A binder at this site on the bacterial putative regulatory protein EV215_1929 had to reconcile different kinds of chemistry. Isoleucines and leucines from strands and helices offered greasy surface to bury, but they lay among charged side chains and backbone groups that give up water reluctantly unless they find another polar partner.

The target sequence was: MGVIRIGFGNIAMKNRIIAIVSPDTAPSKRLKERAKNENLLIDATNGKKTRALIITDSNHVIMSAINPETLLGRIEKGEK

The starting binder, a nanobody of 117 residues, was: EVQLVESGGGLVQTGGSLRLSCTASGSSLSIYSMGWYRQVPGTQYELVAGISTGGGTLYEDSVKGRFTISRDNAKNTLYLQMNSLKPEDTGMYYCAGIRVRTLRQSWGQGTQVTVSS

The predicted pose of the binder on its target:
């Protein structure tokens, strides 16, 4: 399991989160590709299906198996 | 749960400026990572700008240098200053927040930005 460690460990990583996005959209795939090319892509899935991309203020992109339901709340309510 | 309301959208000419506001109620913005997203009808949502709880920012490449995200926790309000607007900036702009301890997201209803040539 890959984790960004910055001094105070997980606390620093949590306060650096910018966004959590679906991995399946064209904008998200562009973000993932950019991060990969810059060696800023982290696989935190532990071999499981990627369900989300976590974007940080250090330009890292973390592949996560976090349940996507919380990411879709606006879309589900707004039918968009 | 936080409730978010965007305002400040409208019709503006190429080269113009707009300032979007997102006012929160029901919870403090200080515990959320906040972001602005945009969508042109028939396309997918795109992160435009974000700000972490620690104050770090990130911008989509096409808006860098033109847009500025900021947060005023005392007013419980998130802002997006949009300068040098282009027709390709046209879209529905949404404010969204992630409560970092639970990773739950909340979204506003959106405000329309239309940039005419």
């Amino acid at each position: 399991m890959g984790v960004i460690r910055i001094g105070f460990g997980n606390i620093a990583m949590k306060n650096r989160i910018i966004a959590i996005v679906s991995p399946d959209t064209a904008p998200s795939k562009r973000l993932k590709e950019r991060a990969k090319n810059e060696n800023l892509l982290i696989d935190a899935t532990n071999g499981k299906k990627t369900r989300a991309l976590i974007i940080t203020d250090s330009n890292h992109v973390i592949m996560s198996a976090i349940n996507p339901e919380t990411l879709l709340g606006r879309i589900e309510k707004g039918e968009k | 749960e936080v409730q978010l309301v965007e305002s400040g959208g409208g019709l503006v000419q190429t080269g113009g400026s707009l300032r979007l506001s997102c006012t929160a109620s029901g919870s403090s913005l200080s515990i959320y990572s906040m972001g602005w997203y945009r969508q042109v009808p028939g396309t997918q949502y795109e992160l435009v700008a974000g700000i972490s709880t620690g104050g770090g920012t990130l911008y989509e490449d096409s808006v860098k240098g033109r847009f500025t995200i900021s947060r005023d926790n005392a007013k419980n309000t998130l802002y997006l200053q949009m300068n040098s607007l282009k027709p390709e900036d046209t879209g529905m702009y949404y404010c969204a927040g992630i409560r970092v301890r639970t990773l739950r997201q909340s979204w506003g209803q959106g405000t329309q930005v239309t940039v005419s040539s």

Residues are numbered sequentially along each chain, with no antibody numbering scheme. Every structure and effect described here was computed, and none was confirmed by experiment.

In the starting model, the binder's Ser33 in CDR1 and Ser52 and Gly54 in CDR2 hydrogen-bonded to the target backbone around Asn15 and Ile17. CDR3 lay against the target's Ala19 and Ile20, with its Arg101 near the like charge of target Lys14. The framework also took part: Gln44 met target Thr25 and Ala26, Tyr45 rested on target Ile75, and Glu46 formed a salt bridge with target Arg30. Each step mutated the parent, meaning the best binder up to that point.

Step 1 changed leucine 103 to glycine in CDR3, removing a side chain that lay against the target's Ile20. Predicted binding was much weaker than the parent's. The variant could not be placed reliably on the target, so its contacts were unknown, but this parent may have had nothing to make up for the lost hydrophobic surface.

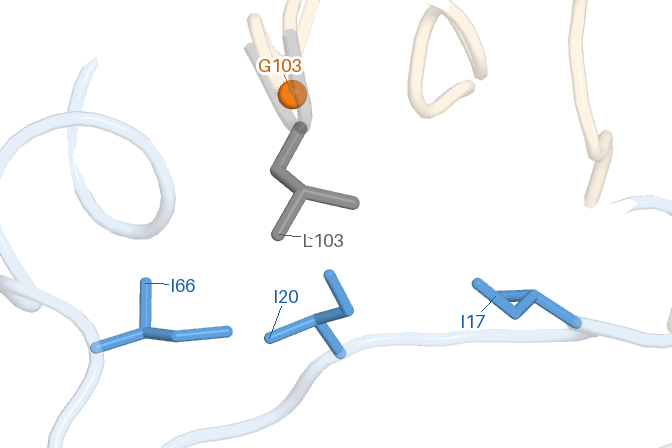
Leucine 103 to glycine, laid onto the parent's pose near target Ile17, Ile20 and Ile66, with the old side chain in gray, the new residue in orange and the target in blue. Dashes in these pictures mark polar contacts in a single prediction; the text goes by what most predictions agree on, which may be fewer bonds.

Step 2 combined threonine 53 to serine in CDR2 with glutamine 105 to threonine in CDR3. Thr53 had grazed the target's Lys14 and Asn15, while Gln105 hydrogen-bonded to the backbone of target Ile20. Compared with the parent, this binder showed a large loss of predicted affinity. No trustworthy arrangement emerged. Threonine may have been too short to reach the backbone, although neither mutation was tested alone.

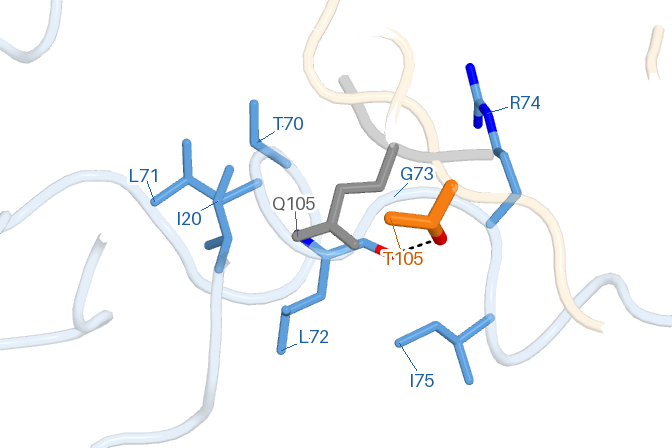
Glutamine 105 to threonine, with target Ile20 and the stretch from Thr70 to Ile75.

Step 3 made two CDR2 mutations, threonine 53 to arginine and glycine 56 to serine. Thr53 had lightly touched target Lys14 and Asn15, and Gly56 target Ile18 and Asp57. The pair was expected to weaken the complex greatly, and its geometry was unresolved. An arginine near the target's Lys14 could have been repelled, but the serine could also have been responsible.

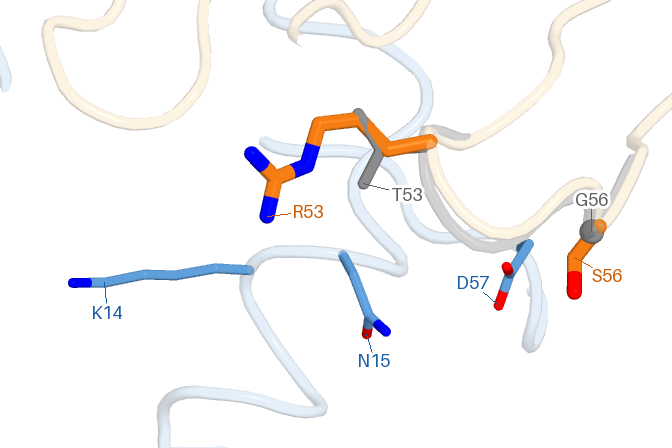
Threonine 53 to arginine and glycine 56 to serine, overlaid on the parent's pose beside target Lys14, Asn15 and Asp57.

Step 4 stayed in CDR2 with glycine 50 to aspartate and threonine 57 to valine. The old residues had brushed the target's Ile18 and Asp57, respectively. The prediction was a probable impairment, with no dependable model of the complex. A carboxylate beside an isoleucine would be costly to strip of water, which offered one possible explanation.

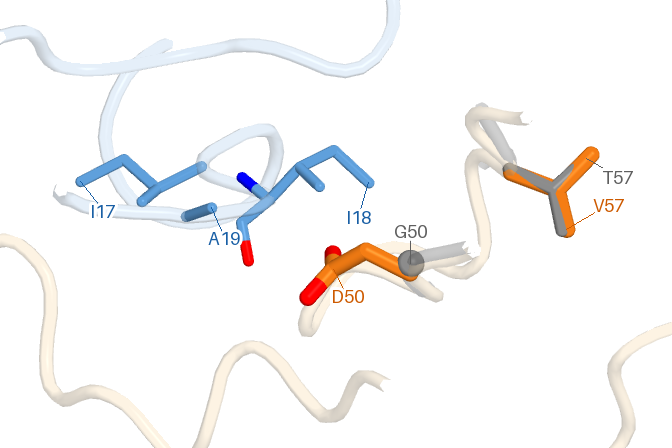
Glycine 50 to aspartate and threonine 57 to valine, overlaid on the parent's pose near target Ile17, Ile18 and Ala19.

Step 5 changed leucine 103 to isoleucine, keeping the size and hydrophobicity of the group against target Ile20. Computed binding fell far below the parent's, and the binder found no settled position. Isoleucine branches closer to the backbone, so shape may have mattered to the way this CDR3 sat.

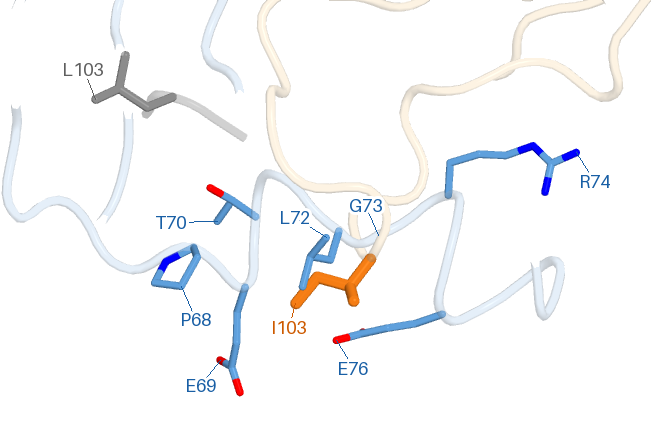
Leucine 103 to isoleucine, superposed on the parent's pose, with target residues including Pro68, Thr70, Leu72 and Glu76.

Step 6 paired serine 33 to tyrosine with leucine 103 to isoleucine. Ser33 had bonded to the backbone of target Ile17 and rested against target Ile18, while Leu103 met target Ile20. Relative to the parent, the double mutant showed a large loss of modelled affinity and no reliable binding mode. The isoleucine had done similar harm alone, so little could be concluded about the tyrosine.

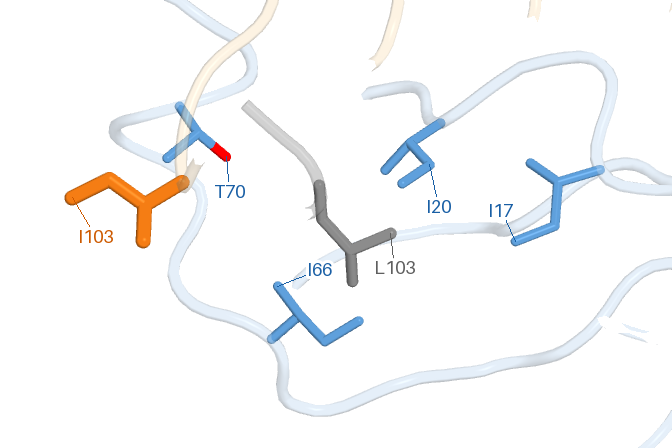
Leucine 103 to isoleucine, superposed on the parent's pose near target Ile17, Ile20, Ile66 and Thr70.

Step 7 joined leucine 103 to glycine with arginine 104 to lysine. Leu103 had leaned on target Ile20, whereas its CDR3 neighbor Arg104 had no consistent partner. The mutations were expected to weaken the complex severely, and the contacts could not be read. Lysine evidently did not compensate for the missing leucine.

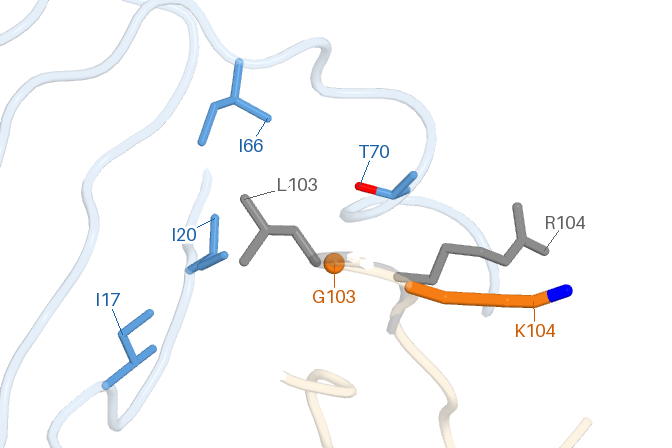
Leucine 103 to glycine and arginine 104 to lysine, set on the parent's pose with target Ile17, Ile20, Ile66 and Thr70.

Step 8 changed leucine 58 to tyrosine in CDR2, where the leucine had packed against the target's Ile18 and Asn59. The prediction was a probable improvement, and this variant became the parent. Tyr58 kept the contact with target Ile18 and exchanged Asn59 for Ile55, so the broad ring plausibly covered these hydrophobic strand residues better. Elsewhere, the binder's Leu103 gained target Leu72 and its Arg101 no longer sat close to target Lys14, either of which may have helped.

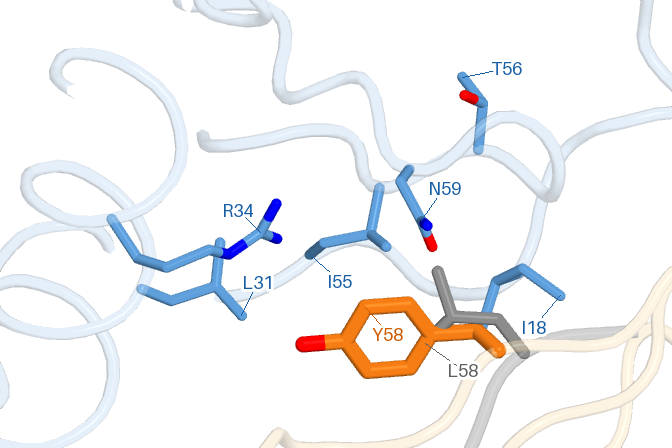
Leucine 58 to tyrosine among target Ile18, Leu31, Arg34, Ile55, Thr56 and Asn59.

Step 9, with Tyr58 now in place, changed arginine 104 to isoleucine. In this parent the arginine just reached the target's Leu72. Predicted binding was greatly weakened, and the complex was poorly defined. So marginal a contact did not explain the loss, though an effect on the conformation of CDR3 was conceivable.

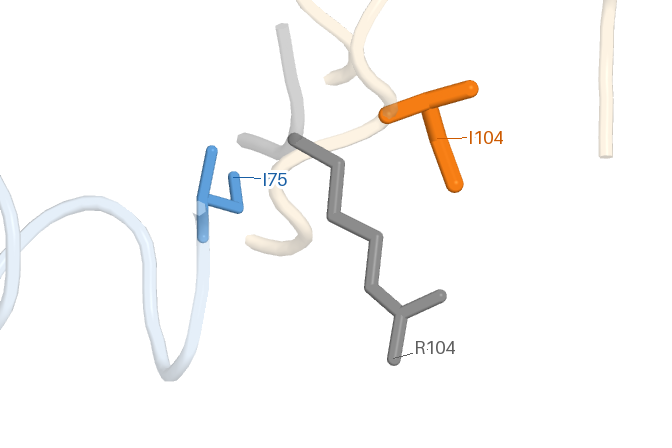
Arginine 104 to isoleucine, laid onto the parent's pose near target Ile75.

Step 10 changed glycine 54 to serine, at a CDR2 position whose backbone hydrogen-bonded to that of target Asn15. Compared with the parent, the binder showed essentially no change in predicted affinity, and the mutation was not kept. Ser54 preserved the backbone bond, engaged target Asn15 further and hydrogen-bonded to target Asp57. The new bonds may only have repaid the cost of displacing water.

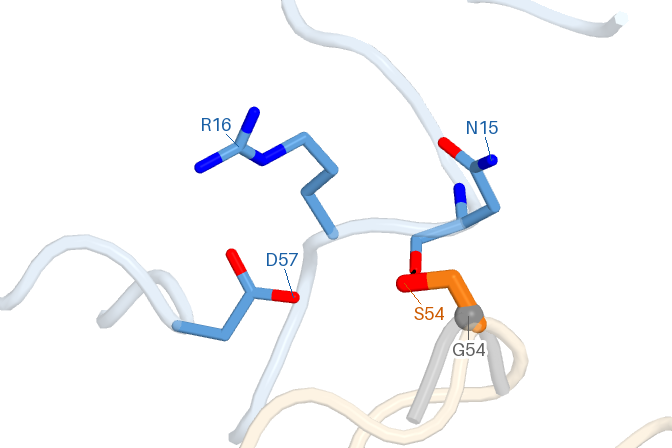
Glycine 54 to serine beside target Asn15, Arg16 and Asp57.

Step 11 combined arginine 104 to phenylalanine with glutamine 105 to isoleucine. Arg104 had skimmed target Leu72, and Gln105 had bonded to the backbone of target Ile20. The pair was expected to weaken the complex substantially and gave no credible placement. An isoleucine side chain cannot hydrogen-bond, but replacing Arg104 alone had already been costly, so the blame could not be assigned.

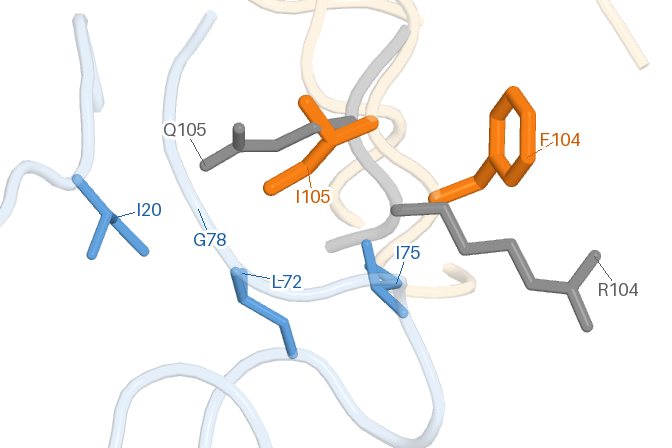
Arginine 104 to phenylalanine and glutamine 105 to isoleucine, overlaid on the parent's pose with target Ile20, Leu72, Ile75 and Gly78.

Step 12 changed serine 33 to asparagine in CDR1, where the serine bonded to the backbone of target Ile17 and touched target Ile18. A severe impairment was predicted, with the binder's position left uncertain. Polarity alone seemed insufficient, perhaps because only a small side chain fitted so near the target backbone.

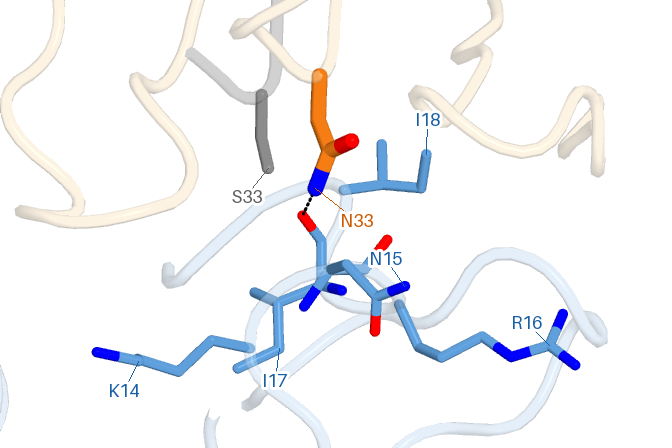
Serine 33 to asparagine alongside target Lys14 through Ile18.

Step 13 changed serine 52 to phenylalanine. This CDR2 serine had nestled against the target's Arg16 and Asp57, hydrogen-bonding to that aspartate and to the backbone of target Asn15. Computed binding was far weaker than the parent's, and no convincing complex formed. The ring had no hydroxyl to offer and was probably too bulky for this polar niche.

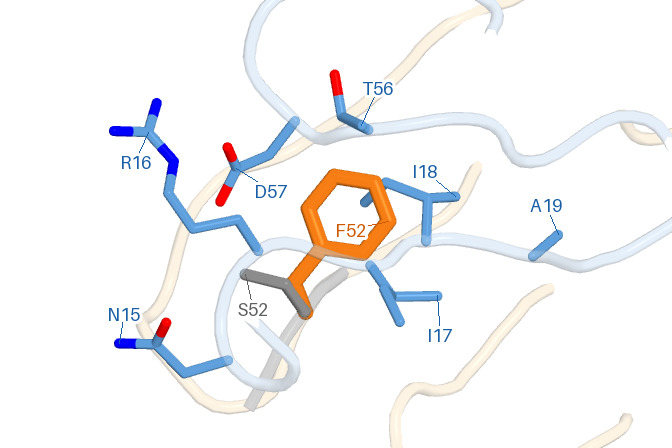
Serine 52 to phenylalanine, set on the parent's pose with target Asn15 through Ala19, Thr56 and Asp57.

Step 14 made two CDR3 mutations, valine 100 to methionine and leucine 103 to glycine. Val100 had rested on target Lys14, and in this parent Leu103 lay among the target's Ile4, Ile20, Leu71 and Leu72. Compared with the parent, the binder showed a large gain in predicted affinity, and both mutations were carried forward alongside Tyr58.

Met100 retained target Lys14 and also reached Ile17 and Ile75, while Gly103 only grazed target Leu72 and Ile75. The binder's Ile98 left target Ala19 and gained Leu72, and its Ser33 traded packing against target Ile18 for a hydrogen bond to that residue's backbone. Plausibly the long, flexible methionine supplied a new hydrophobic anchor while glycine let the loop resettle. The same glycine had been damaging in steps 1 and 7, so its effect appeared to depend on context. Met100 was never tested alone, however, and neither mutation could take sole credit.

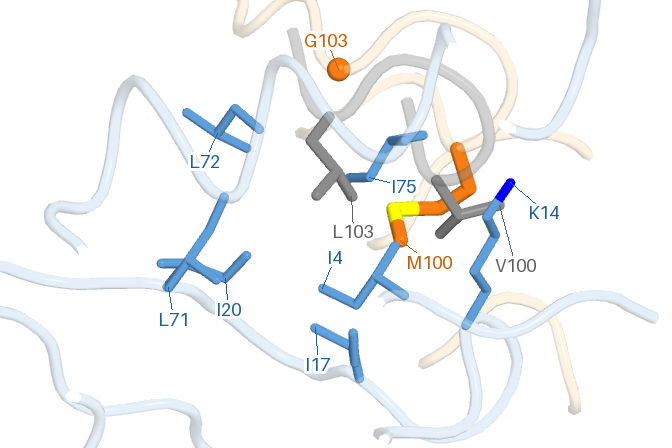
Valine 100 to methionine and leucine 103 to glycine, with target Ile4, Lys14, Ile17, Ile20, Leu71, Leu72 and Ile75.

Step 15 paired serine 52 to arginine with arginine 101 to tryptophan. Ser52 still bonded to target Asn15 and Asp57 beside Arg16, and Arg101 lay at the fringe of target Ile75 and Glu76. The mutations were expected to weaken the complex greatly, and no firm geometry resulted. As with phenylalanine, a large residue at position 52 may not have fitted, although the tryptophan could have contributed.

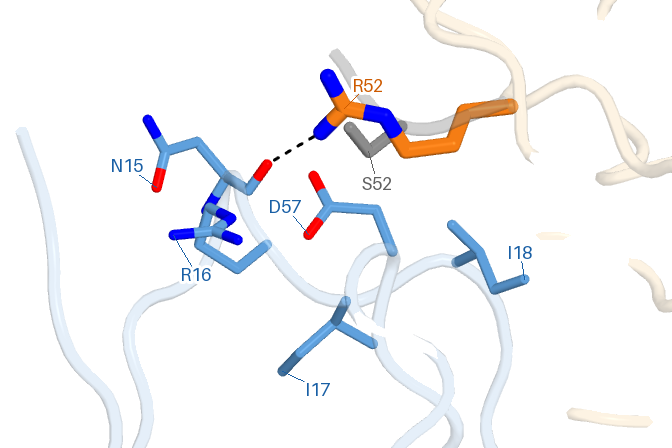
Serine 52 to arginine near target Asn15, Arg16, Ile17, Ile18 and Asp57.

Step 16 changed threonine 102 to arginine in CDR3, where the threonine made glancing contact with the target's Leu72, Ile75 and Glu76. The prediction was a probable impairment. Arg102 found no steady partner. The binder's Ile98 picked up target Ala19 and Ile20, but Met100 lost target Lys14, framework Leu47 lost target Ile55, and Ser33 went back from hydrogen bonding to packing at target Ile18. The mutation seemed to have shifted the seating of the whole binder.

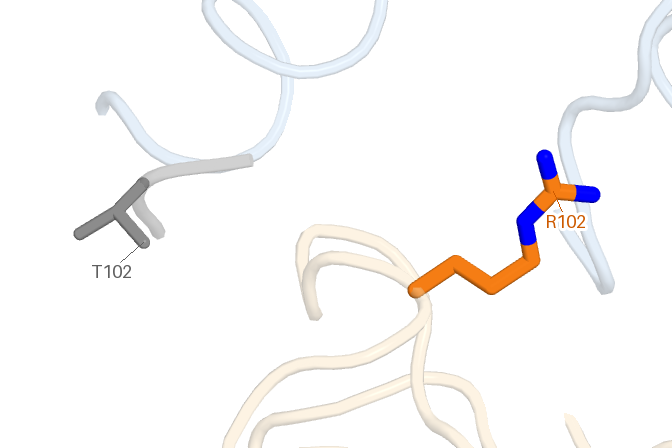
Threonine 102 to arginine, with the parent laid onto the new pose and no target residue near enough to draw.

Step 17 changed isoleucine 51 to valine, trimming a CDR2 residue that scarcely met target Ile18. Predicted binding was about level with the parent's, and the parent was retained. Valine made the same faint contact, and framework Gln44 lost its packing against target Pro27. The missing methyl group apparently mattered little.

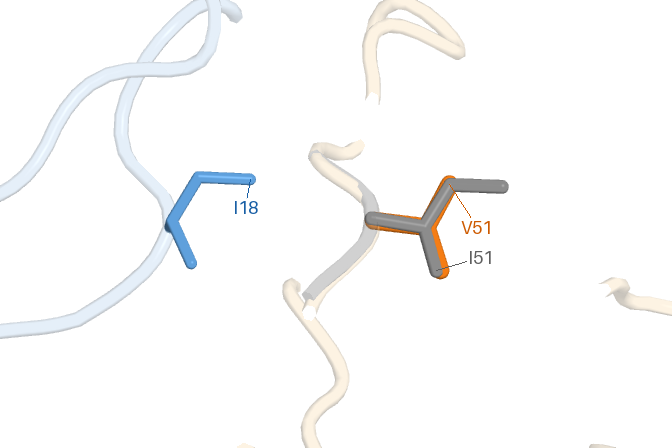
Isoleucine 51 to valine beside target Ile18.

Step 18 changed glycine 103 to aspartate, at a position just touching target Leu72 and Ile75. Relative to the parent, the binder showed a loss of modelled affinity. Asp103 made no lasting contact, and the binder's Ser33, Leu47 and Met100 changed as they had in step 16. New packing of Tyr58 against target Leu31 and of Ile98 against target Ile17 did not make up the difference. A charge was probably unwelcome beside the hydrophobic face of the target helix.

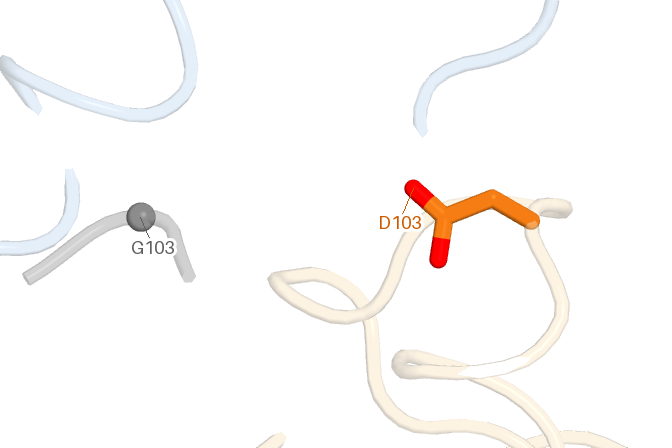
Glycine 103 to aspartate, with the parent superposed on the new pose and no target residue within drawing range.

Step 19 changed arginine 101 to histidine in CDR3, where the arginine had brushed target Ile75 and Glu76. The mutation was expected to leave the complex about as strong as before and was not kept. Histidine made the same slight contacts, suggesting that this position contributed little directly.

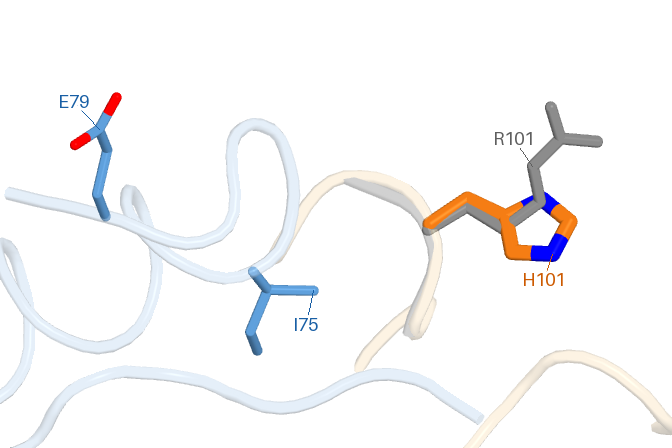
Arginine 101 to histidine near target Ile75 and Glu79.

The best design overall came from step 14 and carried leucine 58 to tyrosine, valine 100 to methionine and leucine 103 to glycine. It was predicted to bind far better than the starting nanobody, with a confidently modelled interface.

Its sequence was: EVQLVESGGGLVQTGGSLRLSCTASGSSLSIYSMGWYRQVPGTQYELVAGISTGGGTYYEDSVKGRFTISRDNAKNTLYLQMNSLKPEDTGMYYCAGIRMRTGRQSWGQGTQVTVSS

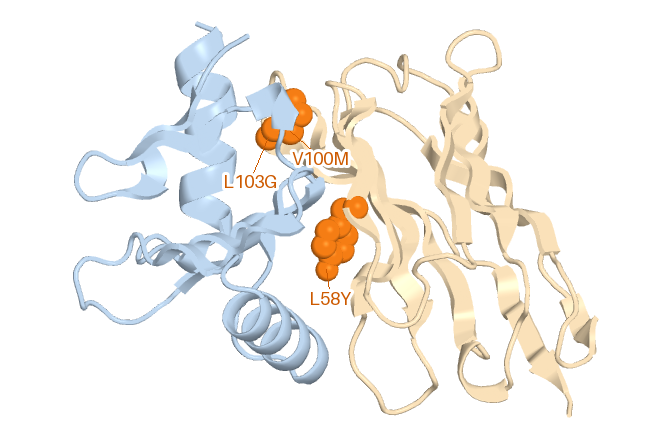
The whole final complex, with the target in pale blue, the binder in pale orange and the side chains that differ from the start as orange spheres.

For this target, the predictions favored small residues along the accessible backbone from Asn15 to Ile18, with larger hydrophobic groups around them. The binder's Ser33 and Ser52 supplied close hydrogen bonds, and position 54 bonded through its backbone as either glycine or serine. An aromatic Tyr58 covered target Ile18 and Ile55. In CDR3, the favored combination was a long, flexible Met100 reaching target Lys14, Ile17 and Ile75, together with glycine at 103, leaving Ile98 and Gln105 against target Leu72. Framework Gln44, Glu46, Leu47 and Asp61 completed the interface, including the salt bridge from Glu46 to target Arg30, but their importance went untested.

The predictions disfavored larger side chains at binder positions 33 and 52, arginine at 102, aspartate at 103 and hydrophobic replacement of Arg104. Every variant that replaced Gln105, or that gave up Leu103 before Tyr58 and Met100 were present, also fared badly. Valine at 51, serine at 54 and histidine at 101 were tolerated but brought no predicted gain.